Researcher: The target is the DUF192 domain-containing protein from Thermomicrobium roseum: MMTVAVSPTLPYAIKYRKHGRIVCLGKICRNDDGELIFGVPYKGRPFRTPSLPLPVYLHLLAAGVRWWIIRFDDQRKAYRIELARVDRVATIGTDGELTVPLRMFEACPYPEWPYAVRSVLIR

The starting nanobody, numbered sequentially along its chain, is: QVQLVESGGGLVQAGGSLRLSCGASGTIFRIVYMGWYRQASGKQRELVASITSDGFTYYADSVKGRFTISRDNAKNTVYLQMNSLKPEDTAVYYCKAISFGPTRLRSYWGQGTQVTVSS

Predicted complex (target, then binder):
Amino acid sequence: MMTVAVSPTLPYAIKYRKHGRIVCLGKICRNDDGELIFGVPYKGRPFRTPSLPLPVYLHLLAAGVRWWIIRFDDQRKAYRIELARVDRVATIGTDGELTVPLRMFEACPYPEWPYAVRSVLIR
Amino acid sequence: QVQLVESGGGLVQAGGSLRLSCGASGTIFRIVYMGWYRQASGKQRELVASITSDGFTYYADSVKGRFTISRDNAKNTVYLQMNSLKPEDTAVYYCKAISFGPTRLRSYWGQGTQVTVSS
């Protein structure tokens, strides 16, 4: 799918082609304070260091996302980082993904999780 | 290193137009994102409009339909066309760029340009 020239209607899911497969990386929605958040669920899987493909990070930044949130849905725990801080703390691997250690995130209230959202494929 | 310089600010009557420009100097780094932010007196800096190197654009709801961001990739220049200006658009407007380095991103900010919209 092509990148969108204008911001899609909220909420929506972010999909990305990774190693020949389309994967859902998370969803963009508004929290109770009206701020844009990007939520990534972790459900019973081994924890991985938080990462984003560069094109996805740039999309989130351009869309005005304030918080990147990692959610552990089975524990109803969440951790967040201001997206504006990511460029200062992230490292880039040779594959172009941005990696941010979970220790750079802070605990936060568990946000509502949207259902049945349209998807945007970021290339 | 990348140097950002804003221009095009000034005083304009409500309903008027301004065009802001932000030039990035010639560096060896790739610019993958450019955006306009604004900060009104006593308020936090907010994103107004942005554009990525692959052409994705964003506009804050308060400016949608009135402002247009565009980029001249050959000159590493970004523009903000501001139409139908309102007094609430009064702020210092800042340009931001993000460049792609070998192991990390780098962010750059301009000095800001004042936009004042009189009623």
């Amino acid at each position: 799918m092509m990148t969108v020239a204008v911001s899609p209607t909220l909420p929506y899911a972010i999909k990305y082609r990774k190693h020949g497969r389309i994967v859902c990386l998370g969803k963009i929605c508004r929290n109770d304070d009206g701020e844009l958040i990007f939520g990534v669920p972790y459900k019973g899987r081994p924890f991985r260091t938080p990462s984003l493909p560069l094109p996805v990070y740039l999309h989130l930044l351009a869309a005005g996302v304030r918080w990147w949130i990692i959610r552990f849905d089975d524990q109803r725990k969440a951790y967040r980082i201001e997206l504006a801080r990511v460029d200062r703390v992230a490292t880039i691997g040779t594959d172009g993904e941005l990696t941010v250690p979970l220790r750079m995130f802070e605990a936060c209230p568990y946000p509502e999780w949207p259902y049945a959202v349209r998807s945007v494929l970021i290339r | 290193q990348v140097q950002l310089v804003e221009s095009g600010g000034g005083l304009v009557q409500a309903g008027g137009s301004l065009r802001l420009s932000c030039g990035a100097s010639g560096t060896i780094f790739r610019i993958v994102y450019m955006g306009w932010y604004r900060q009104a007196s006593g308020k936090q800096r907010e994103l107004v409009a942005s554009i990525t190197s692959d052409g994705f654009t964003y506009y804050a709801d308060s400016v949608k339909g009135r402002f247009t961001i565009s980029r001249d990739n050959a000159k590493n220049t970004v523009y903000l066309q501001m139409n139908s200006l309102k007094p609430e658009d009064t702020a210092v407007y800042y340009c931001k760029a993000i460049s792609f380095g070998p192991t990390r991103l780098r962010s750059y900010w301009g000095q800001g340009t004042q936009v004042t919209v009189s009623s």

Modeller: All structures and binding effects here are inferred by computation, not measured.

Researcher: What happens if the binder's CDR3 takes threonine 103 to leucine and arginine 104 to threonine?

Modeller: Predicted binding is reduced. Originally, Thr103 makes a backbone-to-backbone hydrogen bond with target Ile92, and Arg104 bonds to the backbone of target Arg88. A shorter threonine may not reach as arginine does, but the candidate has no reliable pose to show that. The starting design remains the baseline.

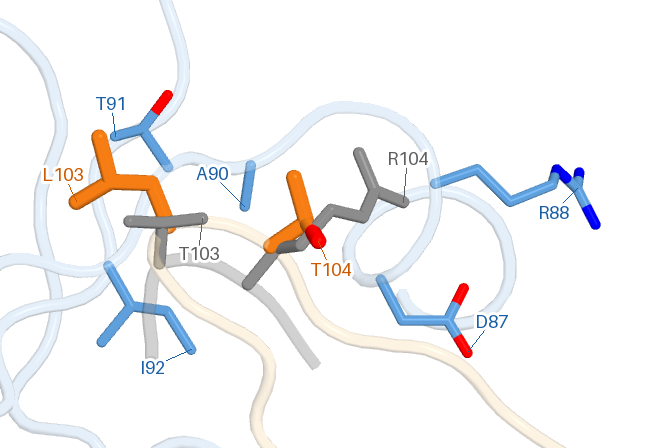
Threonine 103 to leucine and arginine 104 to threonine near target Arg88 and Ile92, with old side chains gray, new ones orange and target residues blue. Only one of the repeated predictions is pictured each time, with dashes for its possible hydrogen bonds; the text counts only contacts that most of the models share.

Researcher: And serine 50 to aspartate, in CDR2?

Modeller: That is a poorer predicted binder. Ser50 rests against target Ala62 and hydrogen-bonds to its backbone. The new contacts are uncertain, but aspartate probably brings charge to a spot better suited to a small, neutral hydrogen-bond donor.

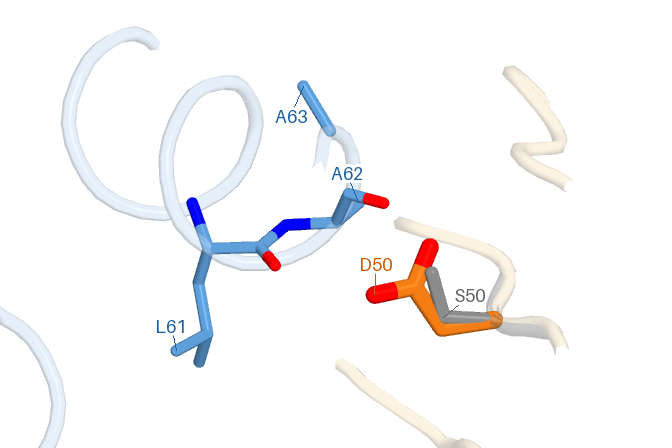
Serine 50 to aspartate, overlaid on the baseline pose beside target Leu61, Ala62 and Ala63.

Researcher: How about tyrosine 58 to threonine in CDR2, with leucine 105 to lysine in CDR3?

Modeller: The pair brings a large predicted loss. Tyr58 lies against target Ala62 and Ala63, while Leu105 nestles among target Leu54, Tyr57, Asp87 and Leu98. Burying lysine in that mostly hydrophobic patch could be costly, though the candidate cannot be placed with confidence and neither swap is isolated.

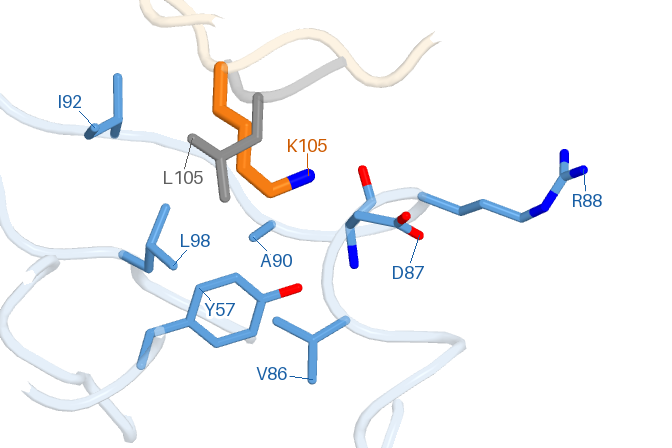
Leucine 105 to lysine among target Tyr57, Asp87, Ile92 and Leu98.

Researcher: What about tyrosine 33 to leucine in CDR1 and phenylalanine 56 to arginine in CDR2?

Modeller: This candidate underperforms in silico. Tyr33 covers Leu61 and Ala62 on a target helix, and Phe56 leans on that helix's His59. Losing either ring might loosen the fit, but the binding arrangement is unresolved.

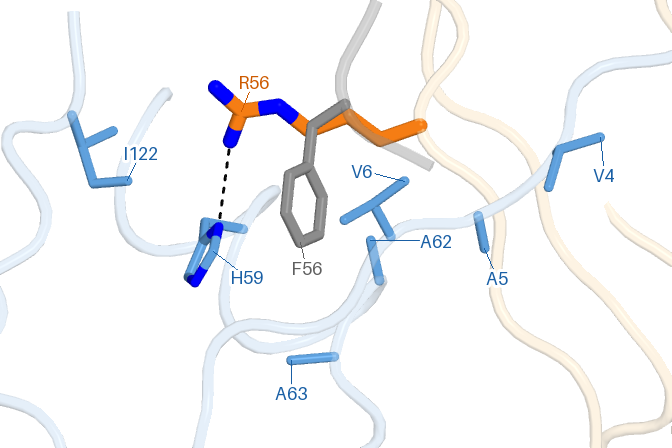
Phenylalanine 56 to arginine near target Ala5, Val6, His59 and Ala62.

Researcher: Take valine 32 to phenylalanine in CDR1, plus isoleucine 98 to methionine in CDR3.

Modeller: Together they are predicted to diminish binding. Val32 sits against target Leu58, and Ile98 grazes target Tyr57 and Leu61. Both replacements are hydrophobic, so shape may be the problem, perhaps crowding by the new ring. No dependable pose settles it.

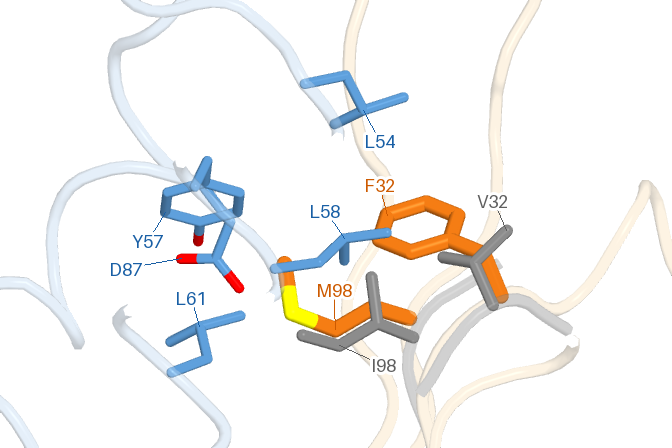
Valine 32 to phenylalanine and isoleucine 98 to methionine near target Tyr57, Leu58 and Leu61.

Researcher: What do phenylalanine 56 to tryptophan and leucine 105 to aspartate do?

Modeller: Predicted binding is greatly reduced, and the pose is uncertain. Tryptophan adds bulk where Phe56 meets target His59. Aspartate would put negative charge in Leu105's hydrophobic niche, next to the target's acidic Asp87. That seems the likelier cause, although the swaps come together.

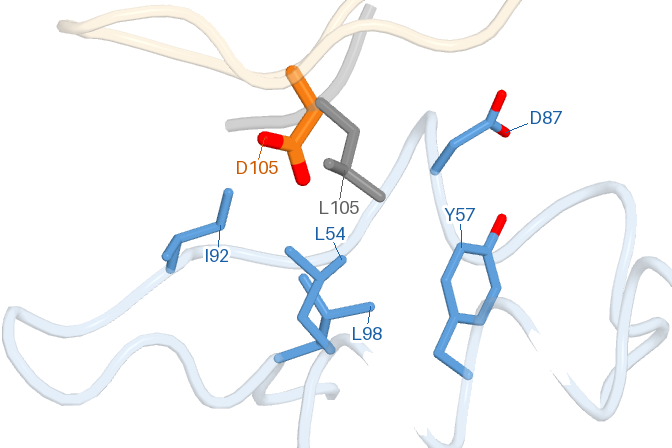
Leucine 105 to aspartate, overlaid on the baseline pose among target Leu54, Tyr57, Asp87 and Leu98.

Researcher: And phenylalanine 56 to methionine, with serine 107 to arginine in CDR3?

Modeller: The result is a predicted loss. Methionine replaces the ring against target His59, and arginine replaces the hydroxyl that hydrogen-bonds to target Asp87. Arginine could pair with that acid in principle, but the prediction offers no trustworthy geometry for it.

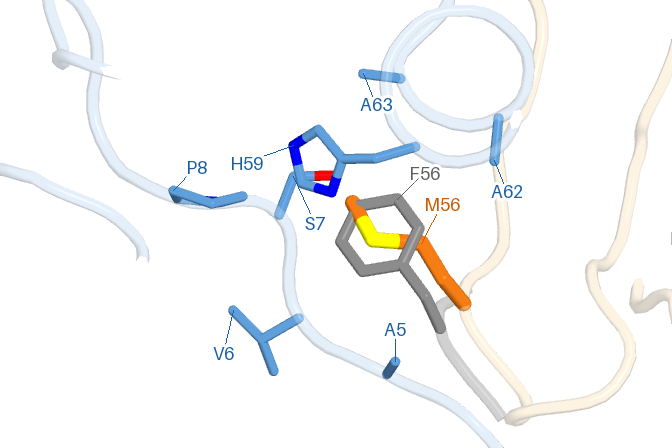
Phenylalanine 56 to methionine near target Val6, His59 and Ala62.

Researcher: How does tyrosine 58 to leucine fare alongside isoleucine 98 to lysine?

Modeller: It makes a poorer predicted binder. Leucine changes the shape presented to target Ala62 and Ala63, while lysine introduces charge where Ile98 brushes target Tyr57 and Leu61. With the placement unclear, either could be responsible.

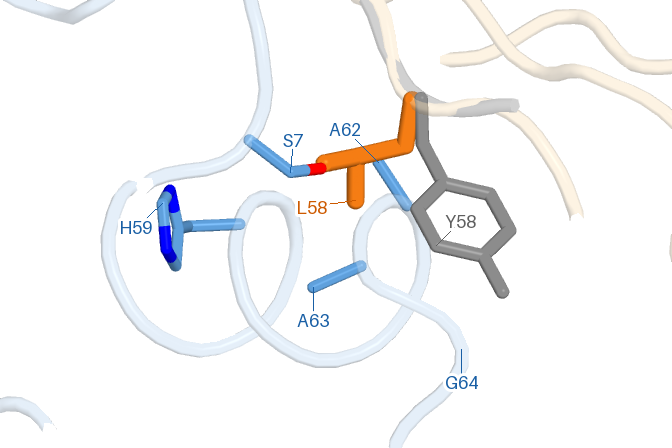
Tyrosine 58 to leucine, overlaid on the baseline pose near target Ala62, Ala63 and Gly64.

Researcher: What about lysine 96 to glycine alone, at the base of CDR3?

Modeller: That swap is predicted to diminish binding. Lys96 makes only marginal contact with target Asp87, yet opposite charges can attract without close packing. Glycine removes that attraction and may make the loop floppier. Both are inferences, since the candidate's pose is unreliable.

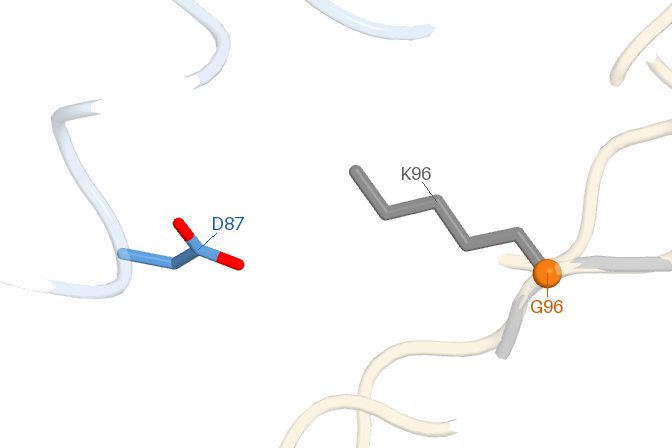
Lysine 96 to glycine, overlaid on the baseline pose near target Asp87.

Researcher: Consider phenylalanine 56 to leucine with isoleucine 98 to leucine.

Modeller: Predicted binding is essentially unchanged. The binder's Leu56 keeps the contact with target His59 and adds Ala62. Its Leu98 rests on target Asp87, where isoleucine skims Tyr57 and Leu61. A ring at 56 therefore seems dispensable, at least in this pairing. The baseline is still the starting design.

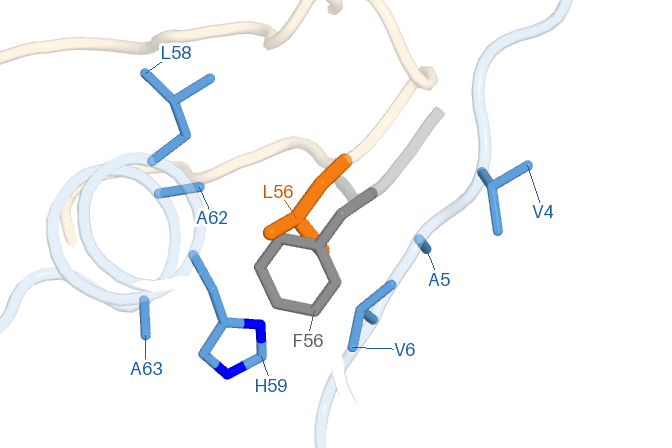
Phenylalanine 56 to leucine near target His59 and Ala62.

Researcher: What follows from threonine 52 to leucine and threonine 57 to arginine, both in CDR2?

Modeller: A large predicted gain, and this becomes the baseline. Thr52 hardly reaches target Leu58 and Ala62, whereas leucine settles against both. Thr57 hydrogen-bonds to the backbone of target Ala5, while arginine only brushes Val4 and Ala5. Fuller hydrophobic packing at 52 is a plausible explanation, but the credit belongs to the pair.

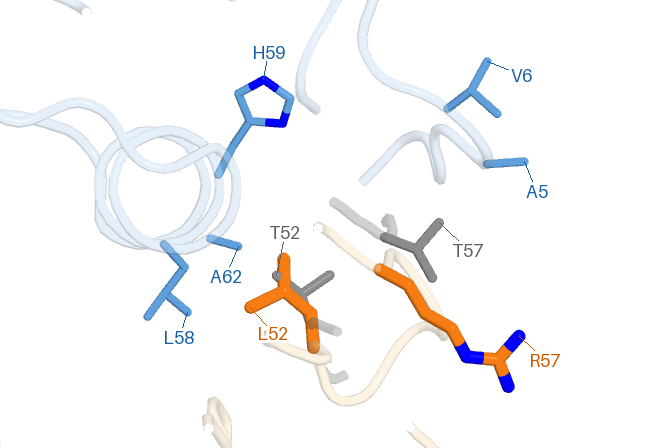
Threonine 52 to leucine and threonine 57 to arginine near target Ala5, Leu58 and Ala62.

Researcher: On that baseline, what about tyrosine 58 to glycine?

Modeller: It outperforms in silico and is carried forward. Tyr58 lies across target Ala62, Ala63 and Gly64, while glycine keeps only a faint contact with Ala62. Lost contacts do not explain a gain; perhaps glycine lets CDR2 settle more comfortably. The earlier threonine and leucine here came with other swaps, so those losses never established a need for tyrosine.

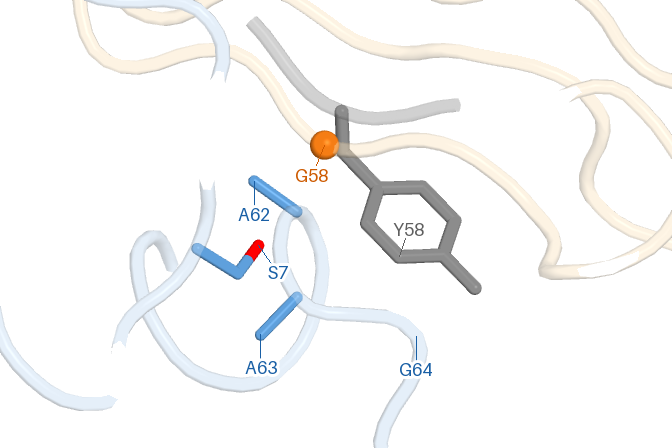
Tyrosine 58 to glycine beside target Ala62, Ala63 and Gly64.

Researcher: And tyrosine 33 to tryptophan with leucine 105 to tryptophan?

Modeller: That is a much poorer predicted binder, so the baseline stands. Tyr33 already fits against target Leu61 and Ala62, and Leu105 is enclosed by target Leu54, Tyr57, Asp87, Ile92 and Leu98. Tryptophan may be too bulky for either site, though no convincing pose emerges.

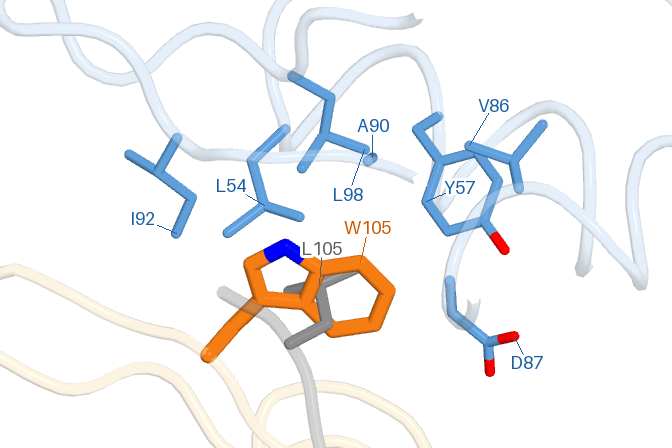
Leucine 105 to tryptophan among target Leu54, Tyr57, Ile92 and Leu98.

Researcher: How about phenylalanine 100 to histidine and arginine 106 to tyrosine, in CDR3?

Modeller: They are predicted to boost binding, and both join the baseline. Histidine's smaller, more polar ring lies against target Leu54 and Ile92, just as phenylalanine does. Neither residue at 106 has a persistent target contact. The contacts leave this gain unexplained.

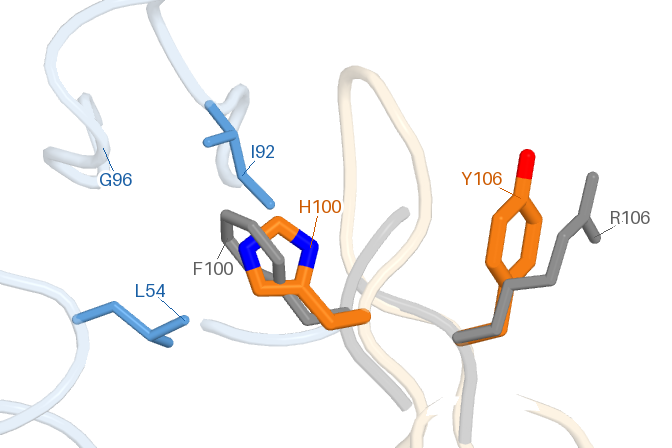
Phenylalanine 100 to histidine and arginine 106 to tyrosine, with target Leu54, Ile92 and Gly96.

Researcher: What does the binder's arginine 30 to proline do in CDR1?

Modeller: Predicted binding stays about level. Neither side chain engages the target consistently, which may be why the swap matters little. It is not carried forward.

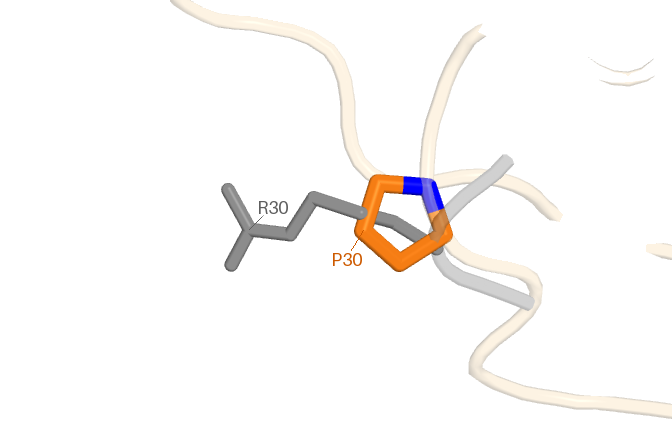
Arginine 30 to proline, with no target residue close enough to draw.

Researcher: And tyrosine 33 to asparagine with serine 50 to aspartate?

Modeller: The candidate underperforms sharply in silico, with no well-defined pose. Asparagine gives up the ring over target Leu61 and Ala62, while aspartate replaces the serine bonded to Ala62's backbone. Aspartate alone was already unfavorable on the starting design, and asparagine may add to the cost.

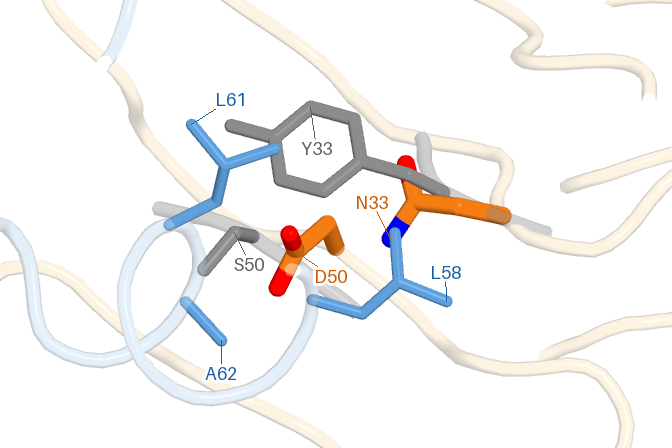
Tyrosine 33 to asparagine and serine 50 to aspartate near target Leu58, Leu61 and Ala62.

Researcher: Which design comes out best overall?

Modeller: The baseline carrying Leu52, Arg57, Gly58, His100 and Tyr106. It is a far better predicted binder than the start, with a confidently modelled interface.

Its sequence is: QVQLVESGGGLVQAGGSLRLSCGASGTIFRIVYMGWYRQASGKQRELVASILSDGFRGYADSVKGRFTISRDNAKNTVYLQMNSLKPEDTAVYYCKAISHGPTRLYSYWGQGTQVTVSS

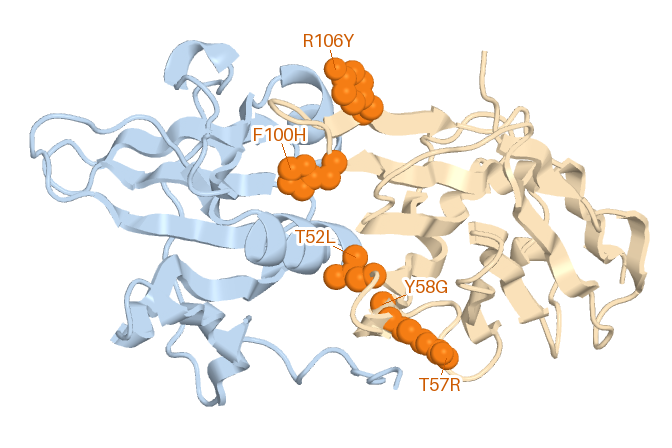
The whole final complex, with the target pale blue, the binder pale orange and side chains that differ from the start as orange spheres.

Researcher: What does this target want from a binder?

Modeller: The predictions favor close, mostly hydrophobic cover of the target helix bearing Leu58, His59, Leu61 and Ala62. The binder supplies Val32, Tyr33, Leu52 and phenylalanine or leucine at 56, with a small, neutral Ser50 bonding to Ala62's backbone. Glycine is preferred over tyrosine at 58.

In CDR3, they favor a medium-sized hydrophobic Leu105, a ring at 100 against target Leu54 and Ile92, and a positive Lys96, which forms a salt bridge with target Asp87 in the final model. That model also has a salt bridge from framework Asp61 to target Arg30, and backbone hydrogen bonds from Arg57 to target Ala5 and from Thr103 to target Ile92.

The swaps to avoid most directly are aspartate at 50 and glycine at 96. Charge or extra bulk at 105 and replacements for Tyr33 also accompany predicted losses, although always alongside another swap.